Engineer: The target is a nucleotidyltransferase family protein from Paenibacillus alginolyticus: MIMPKLIEAKSVKCSTIRSLNQSEISAIHDLYPLIVREFGPIEIILFGSKARGDHTEYSDVDLLIFTSAKDNWTNLSKLSSITFDVNIKYGTGLSCKIANVSQWEDPDYFTLPFPKNVREAAINIVL

The starting nanobody, numbered sequentially, is: QVQLQESGGGLVQPGGSLRLSCAASGTTVSRFAMGWYRQAPGKERELVASINRFGSIYYAESVEGRFTISRDNVKNTLYLQMNSLKPEDTAMYYCRDFKSDSWGQGTQVTVSS

Modelled complex:
């Protein structure tokens, strides 16, 4: 049986992602150190319409935050607060979700619709 | 079974440089993410620098521009190049593997005139 892995997504430098505007790029650059300071090192995966290329000018930026931190109410609240502050600062619509790295390696989990949809069009953002 | 061994600490004059190494076994330095923490006397441990498997790097504001994190996947070793050292950098420095939540025993860095 092949063990599941973290997302094997194309790695793209944030500033070169064509579906992101300059405010969104700047917001992600500010977001990254704030999250790392709170949760330790992370991986940021772009998914959804901006990863697929079928977005509109009103589309959110869907971000999955891979972390060793637990997916609990405290950490979700901290992530939401950080994301809100960054969105206000840059006038952006970043939408962040936590992905616990152990959960995503679980075969029973990664076959569910959400993890499957993420894997189909994900872009790993390099900062 | 993960083992991390730091080395390269020592006594150095202000303005000097040191290179810390963290040799890893039982994991790879590129499996998920690794980082350097430090703990000064009477203070809490703080994340100084980290690198994820795709090469994205974090530095604490107090060290940005002076410290450089890197890794060598062949030697399975994490590095911290510390330049322009200040007395405030005096601390025990620890390597951490975030996938296994493993720590080394630490290496002392002392910056003193």
């Amino acid at each position: 049986m092949i063990m599941p892995k973290l997302i094997e997504a194309k790695s793209v430098k944030c500033s070169t992602i064509r579906s992101l505007n300059q405010s969104e790029i700047s917001a992600i650059h500010d977001l990254y150190p704030l999250i790392v300071r709170e949760f330790g090192p992370i991986e940021i995966i772009l998914f959804g319409s901006k990863a697929r290329g079928d977005h509109t000018e009103y589309s959110d930026v869907d971000l999955l935050i891979f972390t060793s931190a637990k997916d609990n109410w405290t950490n979700l609240s901290k992530l939401s607060s950080i994301t809100f502050d960054v969105n206000i600062k840059y006038g952006t619509g970043l939408s962040c979700k936590i992905a616990n790295v152990s959960q995503w390696e679980d075969p029973d989990y990664f076959t569910l619709p959400f993890p499957k949809n993420v894997r189909e069009a994900a872009i790993n953002i390099v900062l | 079974q993960v083992q991390l061994q730091e080395s390269g600490g020592g006594l150095v004059q202000p303005g000097g440089s040191l290179r810390l190494s963290c040799a890893a076994s039982g994991t790879t330095v590129s499996r998920f993410a690794m980082g350097w923490y430090r703990q000064a006397p009477g203070k809490e441990r703080e994340l100084v620098a980290s690198i994820n498997r795709f090469g994205s790097i974090y530095y604490a504001e107090s060290v940005e521009g002076r410290f450089t994190i890197s890794r060598d996947n062949v030697k399975n070793t994490l590095y911290l190049q510390m330049n322009s050292l200040k007395p405030e950098d005096t601390a025990m420095y620890y390597c951490r593997d975030f996938k296994s939540d493993s720590w080394g025993q630490g290496t002392q860095v002392t910056v003193s005139s």

Analyst: All structures and binding effects here are model predictions, untested by experiment.

Engineer: What comes of F32→L, Y58→H and F98→I together? In CDR1, F32 touches the target's L6, E43, T67 and V101. CDR2's Y58 meets target P33 and V36, and CDR3's F98 meets target P41.

Analyst: This mutant is expected to be a stronger binder and becomes the incumbent. L32 turns to target M3 and I7, and H58 keeps tyrosine's partners. I98 reaches target I42, E43, F66, T67 and V101, with a backbone hydrogen bond to S68. Isoleucine may fill space that F32 vacates, but no substitution can be credited alone.

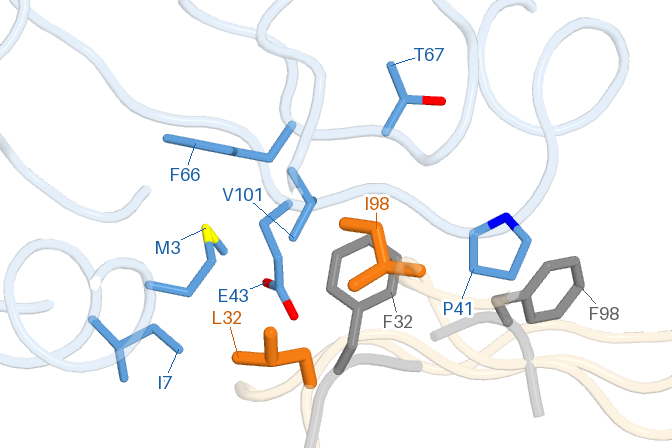
F98→I and F32→L near target M3, P41 and V101, with old side chains gray, new ones orange and target residues blue. Each close-up shows one of several predicted models, with close polar atoms joined by dashes; the text counts only contacts that most of the models share.

Engineer: And L32→Y, where the leucine touches target M3 and I7?

Analyst: It is superior by the score, so it is carried forward. The tyrosine lies against target V101 and E105 and hydrogen-bonds to E105. A ring with a polar tip probably suits this partly greasy, partly charged helix.

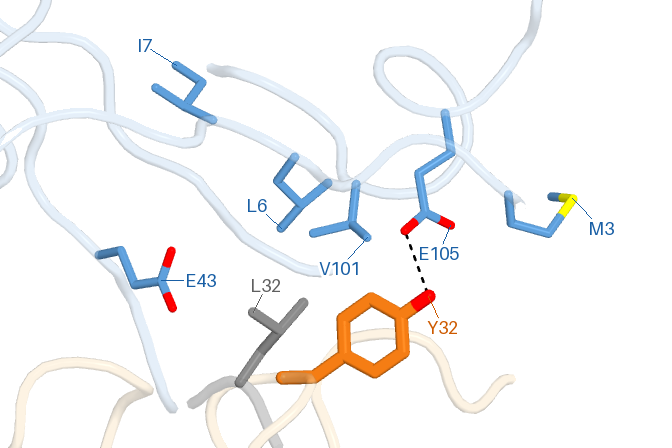
L32→Y with target M3, I7, V101 and E105.

Engineer: CDR1's A33 rests against target P41. What about A33→T?

Analyst: Expect a much weaker binder. Threonine hydrogen-bonds to target E43, but the binder's N52, R53 and S56 lose hydrogen bonds to target I42, E43 and L127, respectively. Its branch may nudge CDR2 out of place.

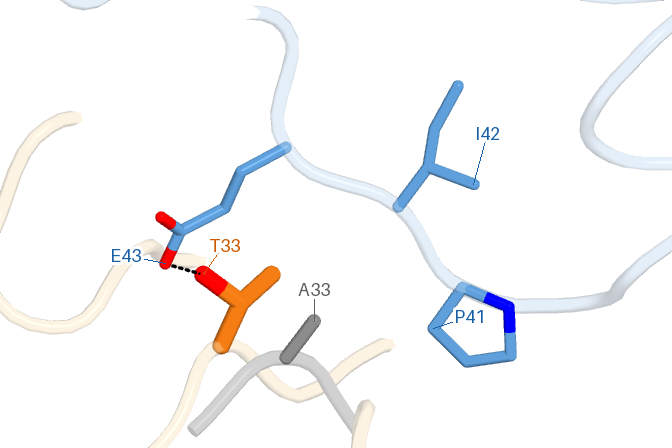
A33→T with target P41, I42 and E43.

Engineer: Take S50→T, R53→F and I98→W. In CDR2, S50 touches target P41, while R53 has a salt bridge and a backbone hydrogen bond to target E43. I98 contacts target P41, S68 and V101.

Analyst: By the score, that mutant is far inferior. The binder shifts, and F53 lies across target P41, F66, T67, S68 and V101, without the salt bridge. T50 and W98 still meet P41. The added bulk may force the move, though the blame can't be apportioned.

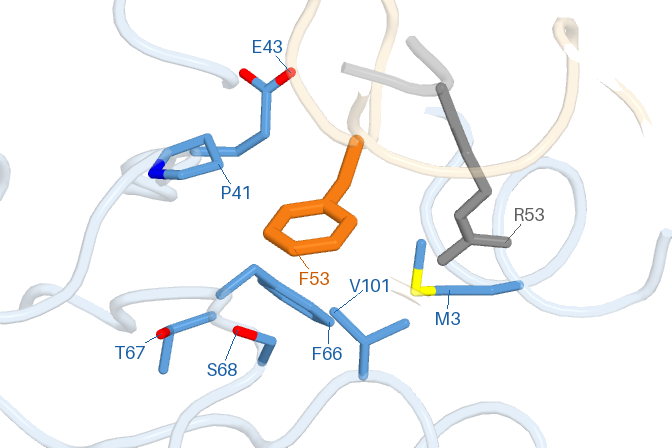
R53→F with target E43, F66 and V101, the old binder overlaid on the new pose.

Engineer: How does H58→L fare, given that histidine touches target P33 and V36?

Analyst: It is expected to be a far weaker binder. Leucine keeps both partners, yet the binder's Y32 loses its hold on target V101 and E105. A flat ring may seat the binder better, but the local contacts don't explain that distant loss.

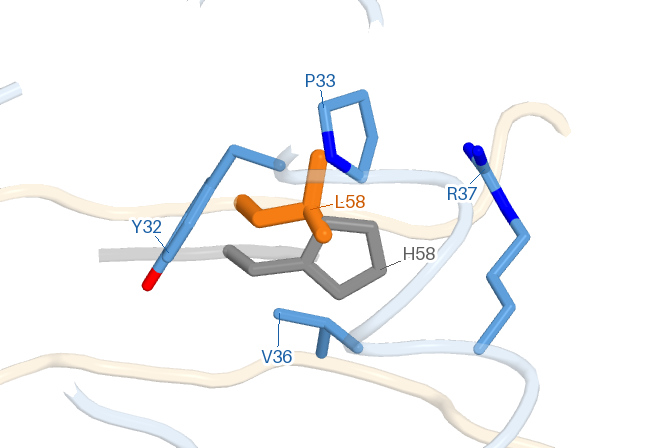
H58→L with target Y32, P33, V36 and R37.

Engineer: CDR1's G35 only grazes target P41. What does G35→A do?

Analyst: The result is greatly inferior by the score. Alanine presses on P41, while the binder's framework L47 loses target G40 and P41. Even a methyl group seems to hold that target loop away.

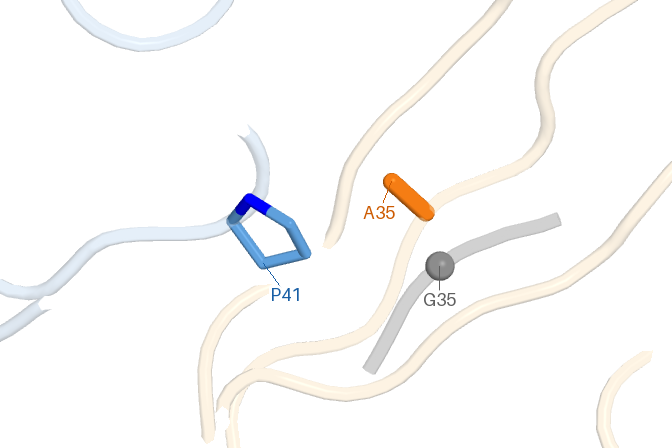
G35→A beside target P41.

Engineer: What about R53→H, at the arginine paired with target E43?

Analyst: A much weaker binder is expected. Histidine touches target I7 and keeps the backbone bond to E43, but the salt bridge goes. Being shorter and mostly neutral, it is probably a poor partner for glutamate.

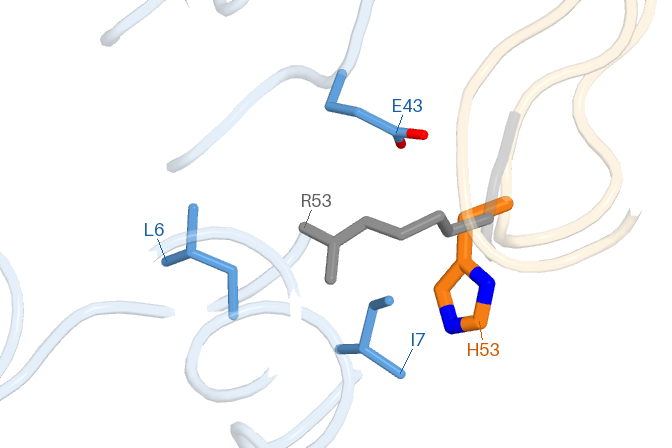
R53→H with target L6, I7 and E43.

Engineer: Consider G35→L, N52→W and I57→Y. G35 skims target P41. In CDR2, N52 hydrogen-bonds to the backbone of target I42 and touches E43, while I57 brushes the target's Y32.

Analyst: The mutant is far inferior by the score, with no reliable placement on the target. Crowding at 35 is plausible given the alanine result, but the other substitutions may contribute.

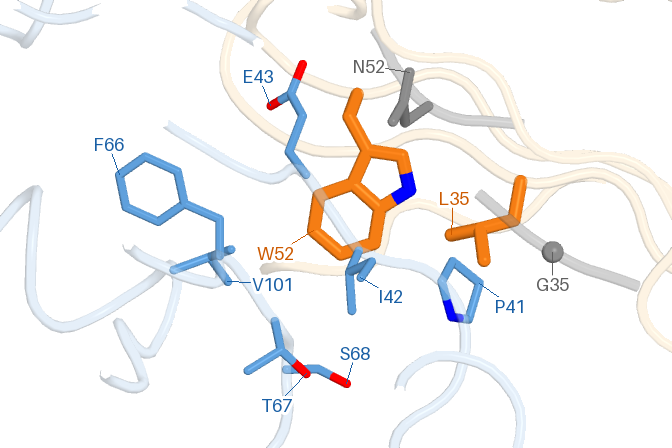
N52→W and G35→L with target P41, I42 and E43.

Engineer: And F54→R, S56→L and I98→T? CDR2's F54 touches target E43 and N124, S56 hydrogen-bonds to the backbone of target L127, and I98 meets target P41, S68 and V101.

Analyst: That is expected to be a far weaker binder, and its position is too uncertain to read contacts. Removing serine's hydroxyl or making either greasy residue polar could each be costly.

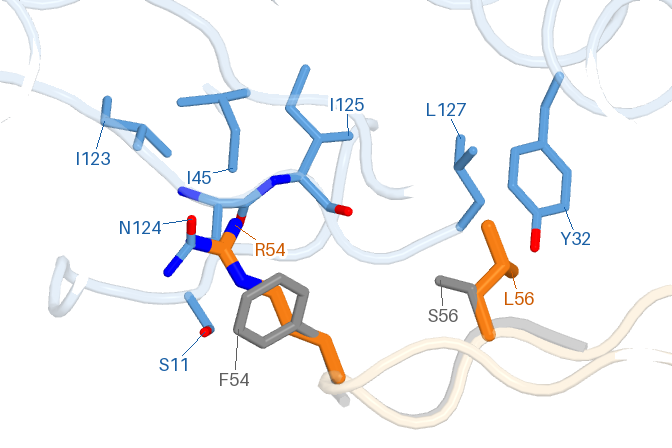
F54→R and S56→L overlaid on the earlier pose, with target S11, N124 and L127.

Engineer: Suppose A33→W, N52→M and R53→N come together. The old residues engage target P41, I42 and E43, respectively.

Analyst: The score marks it as far inferior. The binder settles differently, with W33 against target P41, T67, S68 and V101. M52 touches target I42 without the hydrogen bond, and N53 reaches target F66 but forms no salt bridge. Bulk and lost polar pairing may both matter.

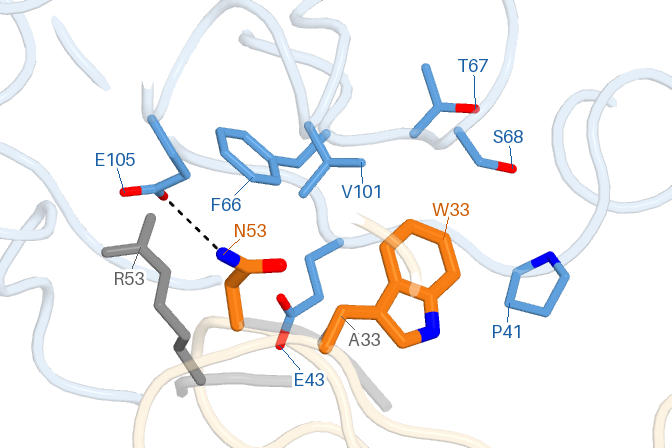
R53→N and A33→W with target P41, E43 and V101, the old binder overlaid on the new pose.

Engineer: What happens with G35→W, at the glycine skimming target P41?

Analyst: It is expected to be a much weaker binder, and no dependable arrangement emerges. An indole presumably cannot fit where a methyl is already costly.

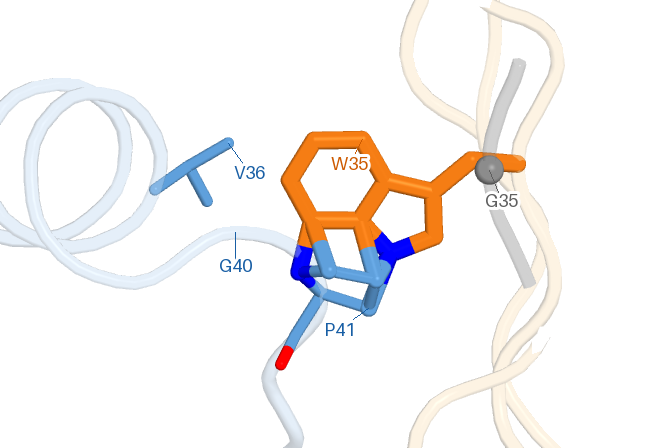
G35→W with target V36, G40 and P41.

Engineer: How about R53→Y, replacing the salt-bridge partner of target E43?

Analyst: It is inferior by the score, though less severely than histidine. Tyrosine retains only the backbone bond to E43. Both results suggest that arginine's reach and charge help here.

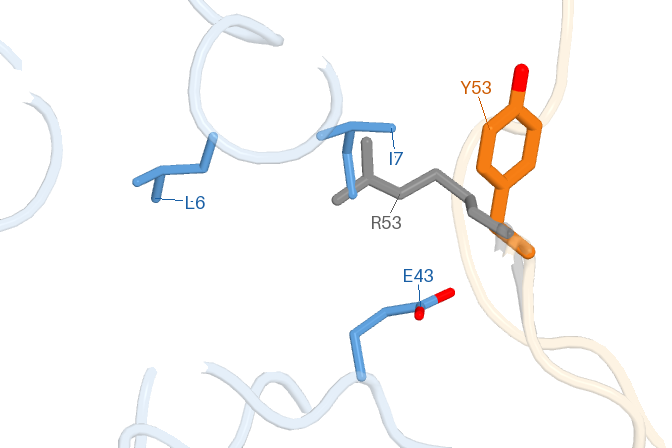
R53→Y with target L6, I7 and E43.

Engineer: And A33→G, removing the methyl beside target P41?

Analyst: Here a far weaker binder is expected. Glycine merely brushes target E43, and the binder's L47 and I98 also lose P41. Taken with threonine, this suggests alanine is just the size to seat that loop.

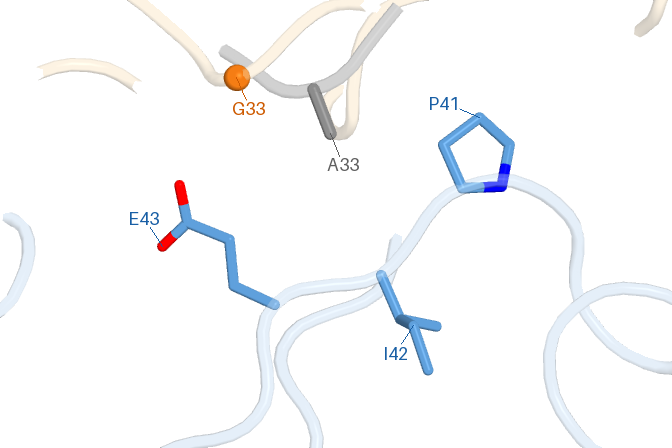
A33→G with target P41, I42 and E43.

Engineer: What of G35→V, again at the glancing contact with target P41?

Analyst: It comes out far inferior by the score, with no trustworthy binding geometry. Like the other substitutions here, it points to a lack of room for side chains.

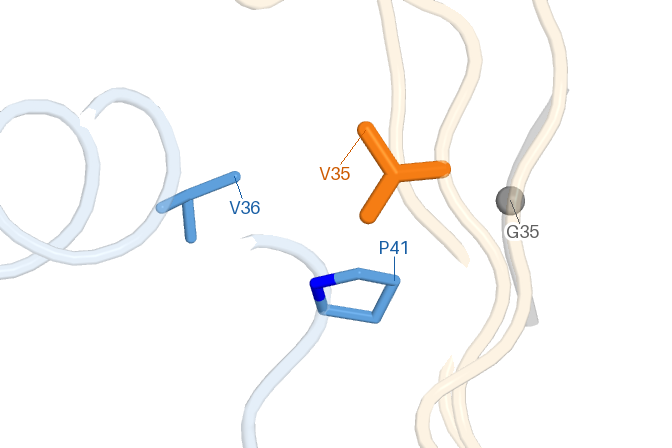
G35→V with target V36 and P41.

Engineer: The binder's Y32 touches target V101 and hydrogen-bonds to E105. What does Y32→E do?

Analyst: The expectation is a much weaker binder, which cannot be placed with confidence. Glutamate gives up the ring and would probably repel target E105.

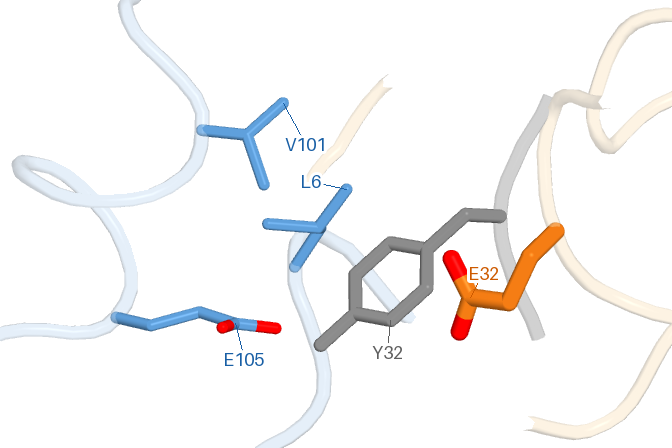
Y32→E overlaid on the earlier pose, with target L6, V101 and E105.

Engineer: And F54→L, where the ring touches target E43 and N124?

Analyst: This mutant is superior by the score and becomes the incumbent. Leucine nestles against target S11, N124 and V126, while the binder's N52 and the backbone of its A33 gain hydrogen bonds to target E43. A smaller greasy side chain may fit these strands better and leave E43 room for polar partners.

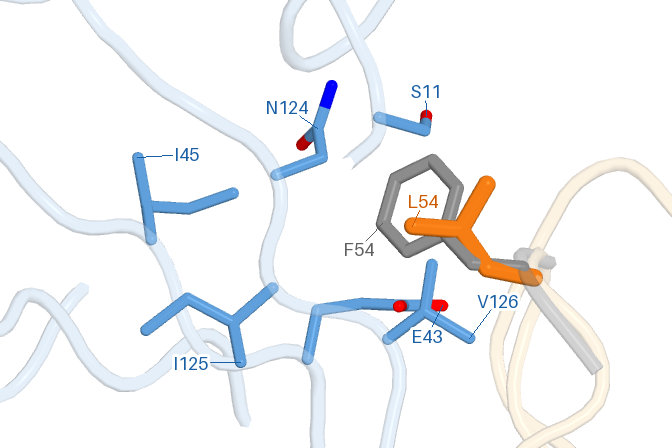
F54→L with target S11, E43, N124 and V126.

Engineer: Which design is best overall?

Analyst: That incumbent, carrying F32→Y, F54→L, Y58→H and F98→I. It is expected to be a far stronger binder than the start, and its interface is confidently predicted: QVQLQESGGGLVQPGGSLRLSCAASGTTVSRYAMGWYRQAPGKERELVASINRLGSIHYAESVEGRFTISRDNVKNTLYLQMNSLKPEDTAMYYCRDIKSDSWGQGTQVTVSS

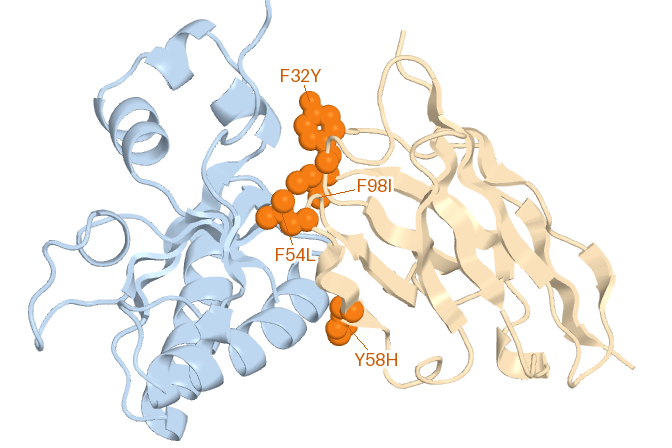
The final complex, with the target pale blue, the binder pale orange and side chains that differ from the start as orange spheres.

Engineer: So what does this target want from a binder?

Analyst: The predictions favor a close fit around target P41, with alanine at binder position 33 and glycine at 35, flanked by L47, S50 and I98. Target E43 favors polar partners from the binder's N52 and the backbones of A33 and R53. Arginine beats the alternatives tried at 53, though in the final design it hydrogen-bonds to target N124 and shows no salt bridge.

The target's V101 and E105 suit tyrosine at 32, with the binder's R31 and K99 pairing with E105. Leucine at 54 covers target V126, serine at 56 bonds to the backbone of target L127, and histidine at 58 is preferred to leucine against target P33 and V36. The predictions argue against resizing 33, adding a side chain at 35, putting an acid at 32 or replacing arginine with a ring at 53.